# A nanobody against the DjlA N-terminal domain

The target is a co-chaperone DjlA N-terminal domain-containing protein from Burkholderiales.

Target sequence: MRHYPVNSPQAAARIVALTVVADGDIAASEIECLDRLAVHEQLGLTRHELLTLLDHFCEDLLSSGQLNWADICPVDERTLADLMSEIEDFTLRLKVLRLCVELAEADAHVDDGESAVLSAAVEHWGLHREMFRPPARN

Starting nanobody, numbered sequentially along the chain: EVQLQASGGGLVQAGGSLRLSCAASRSISDAFKSGWYRQAPGKQRELVASISFVEDTHYPDSVKGRFAISRDNAENTVYLQMNSLKPEDTAVYYCNTRYGIIRQFWGQGTQVTVSS

Here is the predicted structure of the unmutated complex.
């Protein structure tokens, strides 16, 4: 796995990328969803930078042999902890989790990836879904 | 279950050009990335060109400026244009199409031989 600076846009984007790639495939609908939600803008990246990060993450997963998609997470627990540790800022943690939830609400293909990230957020960040999700009503 | 058929290889003199084709049995418009790799005898397979679904391309320094990858979604075909060929480019060339981390498919190789 390549490393990014703590609290960098790339570190944050990689958690969102984990949500997208968790089932082992990347559908065109998932890329369109990233565009529609302007995920790149929310993370302070250009669209090209976000897609390049997604590509690099896939390459790192393939070369490291961490393809464990059958367990709804393509990385082992130690690697997941390392990825989560690159985000220390509370506001950035909330933004990342909100983006993962919004993606899953917009595209069922990412439901397993969302579950993996939310579980990791409880374990490593002490954050639960209801802490950052606006009410579905009104 | 995606079949990739690579073709266009052959014997060419140094300085010459070849165009490789990789025809897919199913749509490549949904493919996240397609690429060409090569393997010379006794060497590891190496990437020579890739193209993402948003048309971004990548080349290692050894072929940058000489090789160009493109795709035609209507024909479900990925191309590799190879110019200014050198004897070092002699290898079996393989195409690959990737739909994510797990689902990827390889074509059978096509031999490229560059004589000095």
């Amino acid at each position: 796995m390549r490393h990014y600076p703590v609290n960098s846009p790339q570190a944050a984007a990689r958690i969102v990328a984990l949500t997208v790639v968790a089932d082992g495939d990347i559908a065109a609908s998932e890329i369109e969803c990233l565009d529609r939600l302007a995920v790149h803008e929310q993370l302070g990246l250009t669209r090209h930078e976000l897609l390049t990060l997604l590509d690099h993450f896939c390459e790192d997963l393939l070369s490291s042999g961490q393809l464990n998609w059958a367990d709804i997470c393509p990385v082992d627990e130690r690697t997941l902890a390392d990825l989560m540790s690159e985000i220390e800022d509370f506001t950035l943690r909330l933004k990342v989790l909100r983006l993962c939830v919004e993606l899953a609400e917009a595209d069922a293909h990412v439901d397993d990836g969302e579950s993996a990230v939310l579980s990791a957020a409880v374990e490593h960040w002490g954050l639960h879904r209801e802490m950052f999700r606006p009410p579905a009503r009104n | 279950e995606v079949q990739l058929q690579a073709s266009g290889g052959g014997l060419v003199q140094a300085g010459g050009s070849l165009r490789l084709s990789c025809a897919a049995s199913r749509s490549i418009s949904d493919a996240f990335k397609s690429g060409w790799y090569r393997q010379a005898p006794g060497k590891q397979r190496e990437l020579v060109a890739s193209i993402s679904f948003v048309e971004d391309t990548h080349y290692p320094d050894s072929v940058k400026g000489r090789f160009a990858i493109s795709r035609d979604n209507a024909e479900n075909t990925v191309y590799l244009q190879m110019n200014s060929l050198k004897p070092e480019d002699t290898a079996v060339y393989y195409c690959n199409t990737r739909y994510g981390i797990i689902r990827q498919f390889w074509g059978q190789g096509t031999q490229v031989t560059v004589s000095s």

All structures and outcomes here are computed predictions, and none has been confirmed by experiment.

## CDR2 and the neighboring loops

Problem: In the nanobody's CDR2, D56 hydrogen-bonds to target H48. What does the substitution D56V do?

Solution: Predicted affinity falls, and the starting design remains the parent sequence. The mutant cannot be placed reliably on the target. Valine's side chain cannot hydrogen-bond, so losing the link to H48 is a plausible cause.

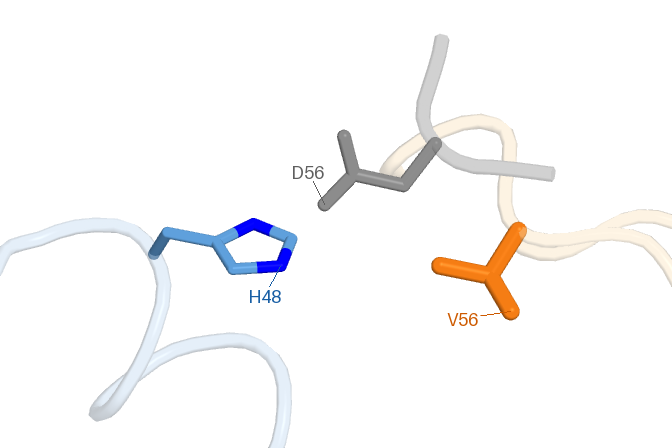
D56V beside target H48, with the old side chain in gray, the new one in orange and target residues in blue. Throughout, dashed lines are the polar contacts of just the one model drawn; a bond that most other predictions lack is treated as absent in the text.

Problem: A mutant combines F53I in CDR2 with I101L and I102N in CDR3. F53 rests on target I31 and L51, I101 sits among target V21, G24, C58, L61, L62 and L67, and I102 lies against target G24 and W69. Both isoleucines make backbone hydrogen bonds to G24. How does it fare?

Solution: It is expected to be a stronger binder and becomes the parent sequence. I53 only grazes I31 and L51, L101 trades L62 and L67 for W69, and N102 gives up its packing, while the backbone bonds to G24 survive. Leucine may fit the hydrophobic pocket better, but no single substitution can be credited.

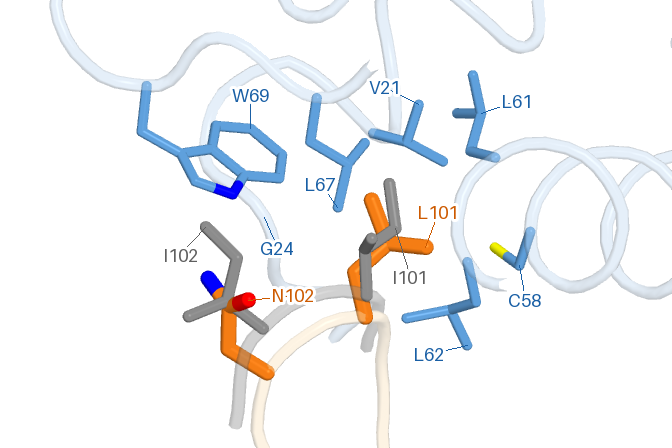
I101L and I102N with target V21, G24, C58, L61, L62, L67 and W69.

Problem: In this parent sequence, CDR1 residue F32 lies against target I26, I31, L51, L54 and D55. What follows from F32R?

Solution: Predicted affinity hardly moves, and F32 stays. Arginine contacts target D55 and C58 and forms salt bridges with D55 and E59. Pairing with these acids probably offsets the lost hydrophobic contact.

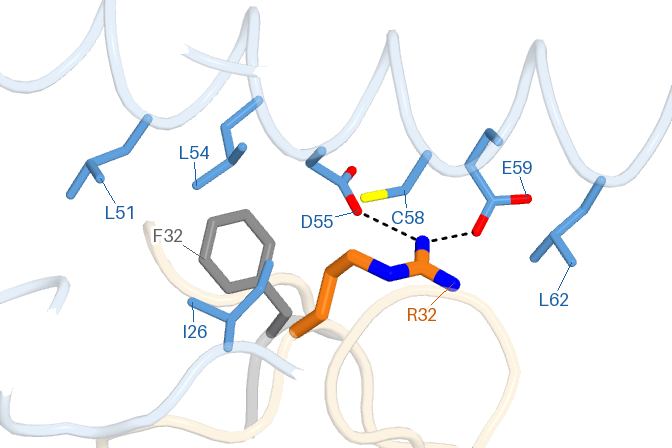
F32R with target I26, L51, L54, D55, C58, E59 and L62.

Problem: F32 covers that same patch, D56 now only brushes target H48 and T52, and CDR3 residue R103 lies against target D25 in a salt bridge. What happens with F32D, D56A and R103K together?

Solution: The mutant is strongly disfavored by the calculation and is dropped. No dependable binding pose emerges. An aspartate among hydrophobic residues and near target D55 could be costly, though the other substitutions may contribute.

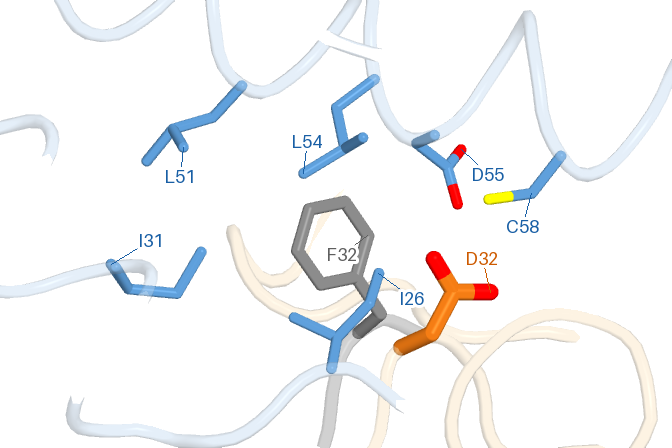
F32D with target I26, I31, L51, L54, D55 and C58.

Problem: Given D56's light contact with target H48 and T52, what is the effect of D56Y alone?

Solution: Predicted affinity falls sharply, so D56 is kept. The mutant's position on the target is uncertain. Such light contact does not explain so large a loss, but with D56V it suggests that the small, acidic side chain matters.

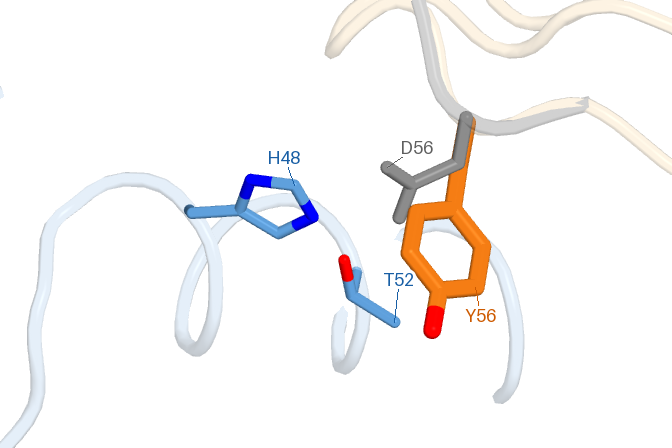
D56Y, overlaid on the parent's pose, with target H48 and T52.

Problem: V54 in CDR2 rests on target H48 and L51, D56 skims target H48 and T52, and R98 in CDR3 forms a salt bridge with target D55. How does V54Y with D56N and R98K compare?

Solution: This mutant is expected to be a much weaker binder and is set aside. It has no well-defined pose. Tyrosine may crowd the helix, asparagine removes a charge and lysine has less reach than arginine, but their effects cannot be separated.

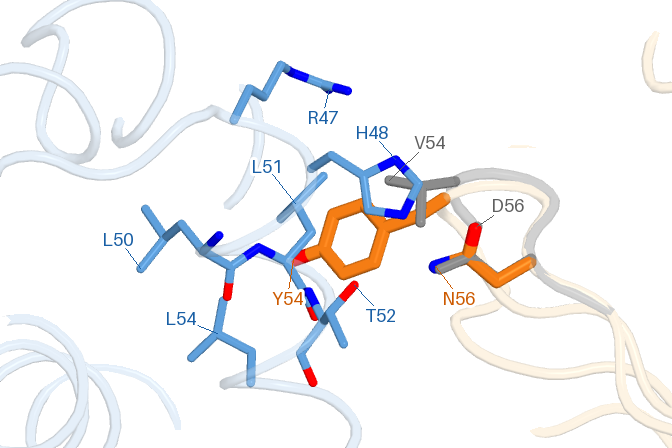
V54Y and D56N, overlaid on the parent's pose, with target R47, H48, L50, L51, T52 and L54.

## CDR3 and the target loop around G24

Problem: The nanobody's G100 makes only glancing contact with target G24, D25 and I26. What does G100P do?

Solution: It is predicted to diminish binding greatly, and glycine stays. The calculation finds no convincing pose. Proline restricts the backbone and removes an amide hydrogen, which could disturb CDR3's pairing with the target loop.

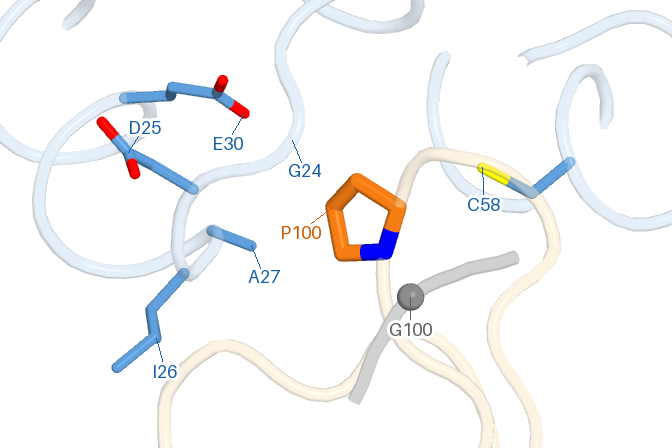
G100P with target G24, D25, I26, A27, E30 and C58.

Problem: The nanobody's N102 makes a backbone hydrogen bond to target G24. What is the result of N102P?

Solution: Predicted affinity is about the same, and the parent sequence stands. Proline loses the hydrogen bond but settles against target G24, D25 and W69. Nanobody R26 gains a salt bridge to D25, while R103 stops packing there. These changes appear to cancel.

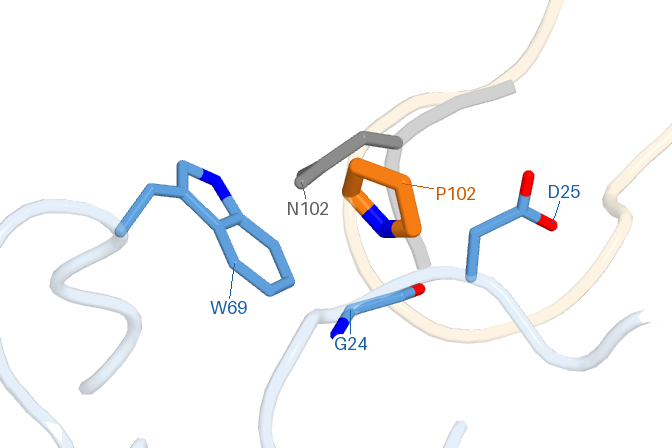
N102P with target G24, D25 and W69.

Problem: In the nanobody, S52 of CDR2 grazes target D55, R98 forms a salt bridge with it, and Y99 lightly touches target D25 and I26. What comes of S52D, R98K and Y99D?

Solution: The calculation heavily disfavors the combination, which is discarded. No reliable complex is predicted. The new aspartates would lie near target D55 and D25, so repulsion is a reasonable guess, although R98K may share responsibility.

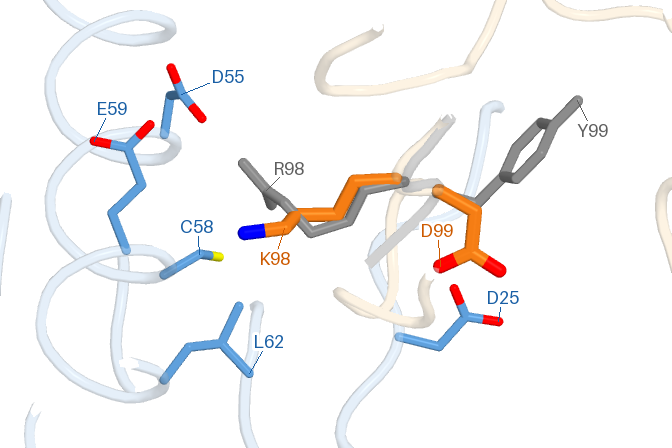
R98K and Y99D, overlaid on the parent's pose, with target D25, D55, C58, E59 and L62.

Problem: G100 lies at the edge of contact with target G24, D25 and I26. How does G100I fare?

Solution: Predicted affinity drops steeply, and G100 is retained. The mutant's pose is unresolved. Since proline and isoleucine both fare badly, this position probably needs glycine's small size or backbone freedom.

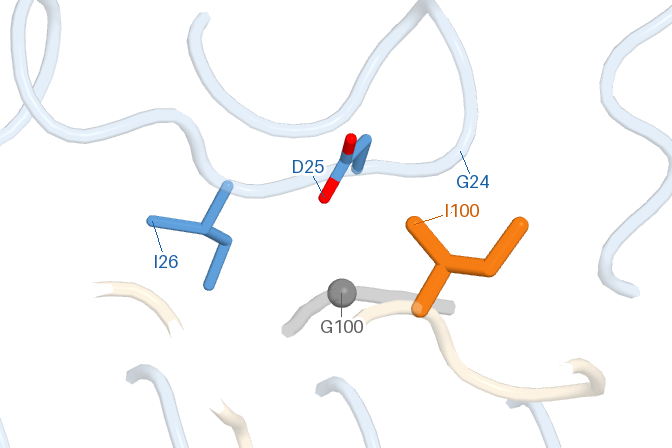
G100I with target G24, D25 and I26.

Problem: The next mutant carries F32Y, R98E and N102Y. F32 covers target I26, I31, L51, L54 and D55, R98 pairs with D55, and N102's backbone bonds to target G24. What is expected?

Solution: A far weaker binder is expected, so the parent sequence is unchanged. No trustworthy pose is found. Reversing the charge opposite D55 is a likely cause, but neither tyrosine can be ruled out.

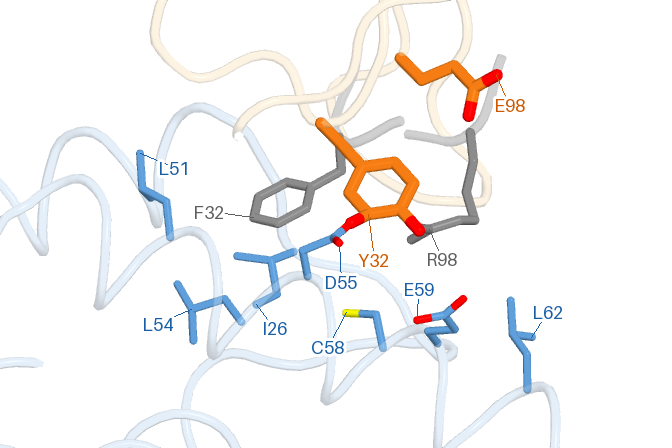
F32Y and R98E with target I26, L51, L54, D55, C58, E59 and L62.

Problem: The nanobody's R103 lies against target D25 and forms a salt bridge with it. What does R103Q do?

Solution: The substitution is predicted to boost binding and enters the parent sequence. Glutamine still rests on D25, and the salt bridge passes to nanobody R26 in CDR1. Removing a competing positive charge may let R26 approach. That bridge may not be the whole explanation, since it also appears with N102P without a net gain.

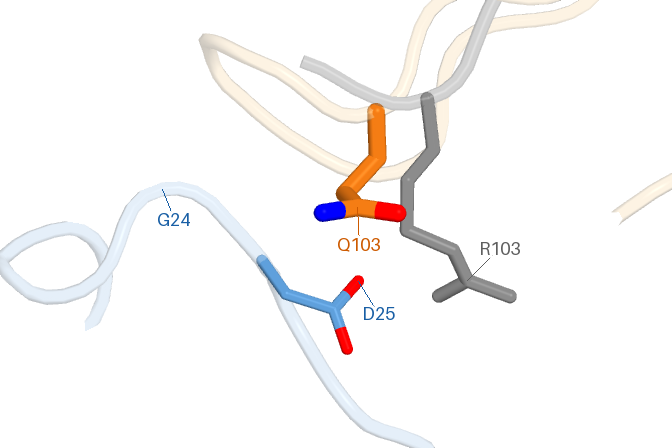
R103Q with target G24 and D25.

## CDR1 and the target helices

Problem: The nanobody's F32 still contacts target I26, I31, L51, L54 and D55. What is the effect of F32L?

Solution: Predicted affinity rises, and L32 is carried forward. Leucine fits against target I26, L54, D55 and C58, and nanobody R26 gains a hydrogen bond to the backbone of target I26. The smaller hydrophobic side chain may let CDR1 seat more closely.

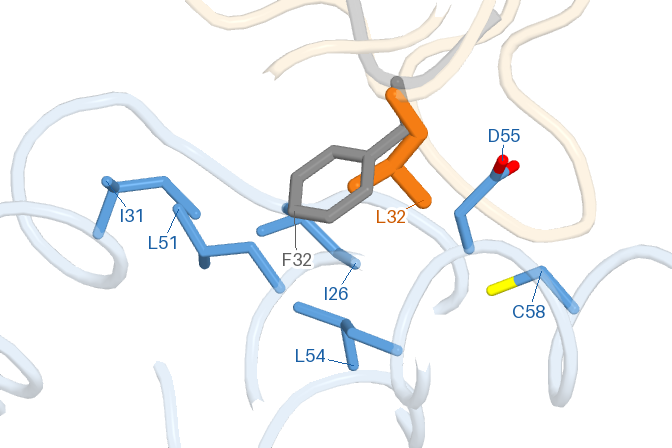
F32L with target I26, I31, L51, L54, D55 and C58.

Problem: D30 in CDR1 rests on target A28. How does D30Y compare?

Solution: It is favored by the calculation and joins the parent sequence. Tyrosine spreads across target A28, I31 and E32 and hydrogen-bonds to E32. The gain probably comes from covering more of this helix while removing a negative charge near a glutamate.

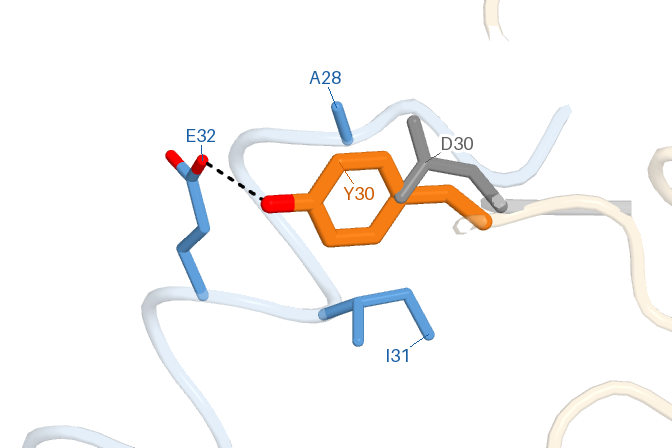
D30Y with target A28, I31 and E32.

## Polar contacts and the H48 helix

Problem: In the current parent sequence, D56 hydrogen-bonds to target H48, Y99's backbone bonds to target I26, and Q103 rests on target D25. What happens with D56R, Y99F and Q103S?

Solution: Predicted affinity falls a long way, and the mutant is rejected. F99 keeps the backbone bond and S103 hydrogen-bonds to D25, but R56 finds no stable contact. Nanobody R26 also loses its links to target D25 and I26. Losing D56 fits the earlier pattern, though it is not isolated here.

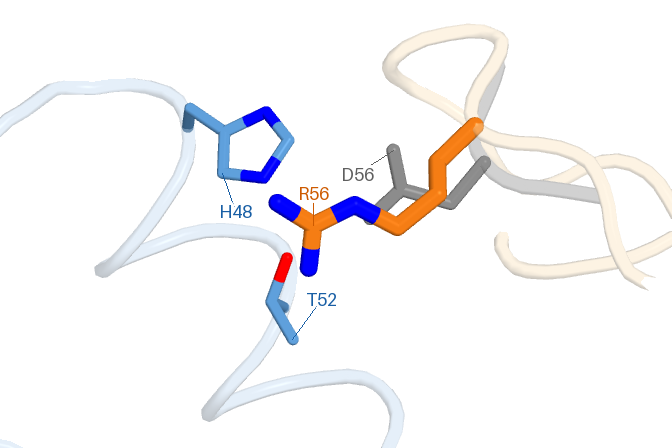
D56R with target H48 and T52.

Problem: D56 bonds to target H48, Y99's backbone to target I26, and N102's backbone to target G24, with N102 now also resting on G24 and W69. What follows from D56N, Y99H and N102Y?

Solution: Together they are predicted to diminish binding severely, and none is kept. The backbone bonds persist, but N56 merely brushes target H48 and T52, and Y102 shifts from target W69 to L67. Nanobody R26 lets go of D25 and I26, and R98 exchanges its D55 salt bridge for contact with target L62. Backbone pairing apparently cannot make up for these losses.

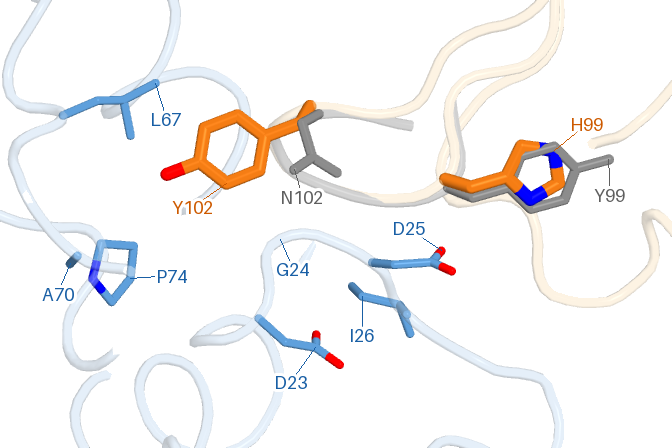
N102Y and Y99H with target D23, G24, D25, I26, L67, A70 and P74.

Problem: K33 in CDR1 forms salt bridges with target D55 and E59. What does K33Y do?

Solution: The calculation strongly disfavors it, so lysine stays. Tyrosine scarcely reaches D55, and nanobody R98 loses its salt bridge to E59. This acidic patch seems to need a positive partner at position 33.

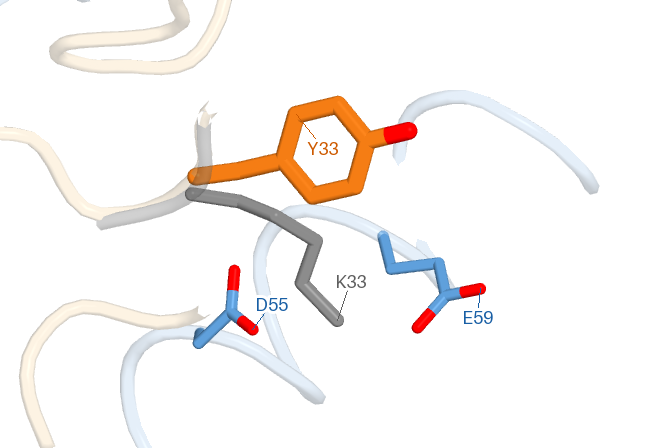
K33Y with target D55 and E59.

Problem: The nanobody's V54 sits against target H48 and L51. How does V54P fare?

Solution: The mutant is expected to be a much weaker binder, and valine is retained. Its placement is uncertain. Proline may distort CDR2, disturbing both this packing and nearby D56.

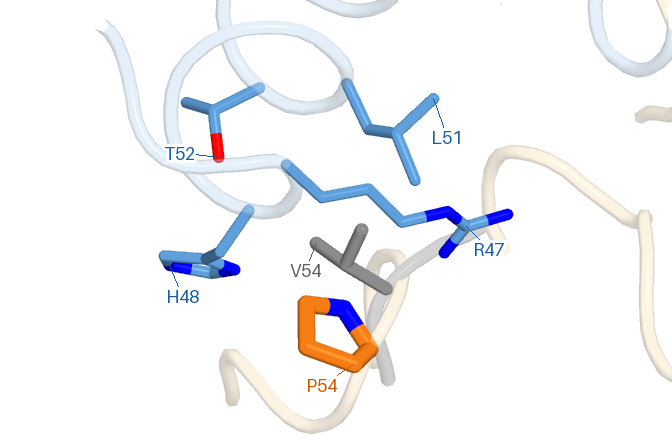
V54P with target R47, H48, L51 and T52.

## What the predictions favor

The best design carries D30Y, F32L, F53I, I101L, I102N and R103Q. It has a confidently modelled interface and is predicted to bind far better than the starting nanobody.

Final sequence: EVQLQASGGGLVQAGGSLRLSCAASRSISYALKSGWYRQAPGKQRELVASISIVEDTHYPDSVKGRFAISRDNAENTVYLQMNSLKPEDTAVYYCNTRYGLNQQFWGQGTQVTVSS

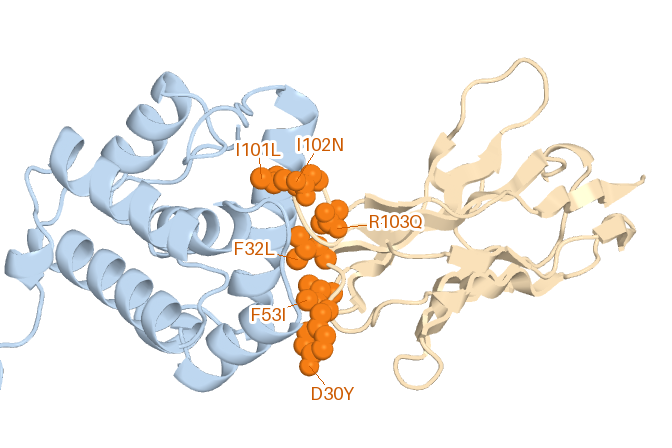
The final complex, with the target in pale blue, the nanobody in pale orange and side chains that differ from the start as orange spheres.

The predictions favor a CDR3 that pairs backbone to backbone with target G24 and I26, keeps glycine at 100, and places an aliphatic residue such as L101 among target V21, C58, L61, W69 and P74. Position 102 accepts asparagine or proline.

Along the helices, they favor compact hydrophobic side chains: nanobody L32 on target I26, L54 and C58, I53 on target I31 and L51, and V54 on target H48 and L51. Nanobody Y30 adds an aromatic ring and a hydrogen bond to target E32.

Charge placement also matters. The favored arrangement sets nanobody K33 and R98 against target D55 and E59, R26 with a neutral Q103 against target D25, and D56 against target H48. The predictions advise against replacing D56, K33 or G100 and against proline at 54. Acids facing the target's acidic patches also look best avoided, though that evidence comes from combined substitutions.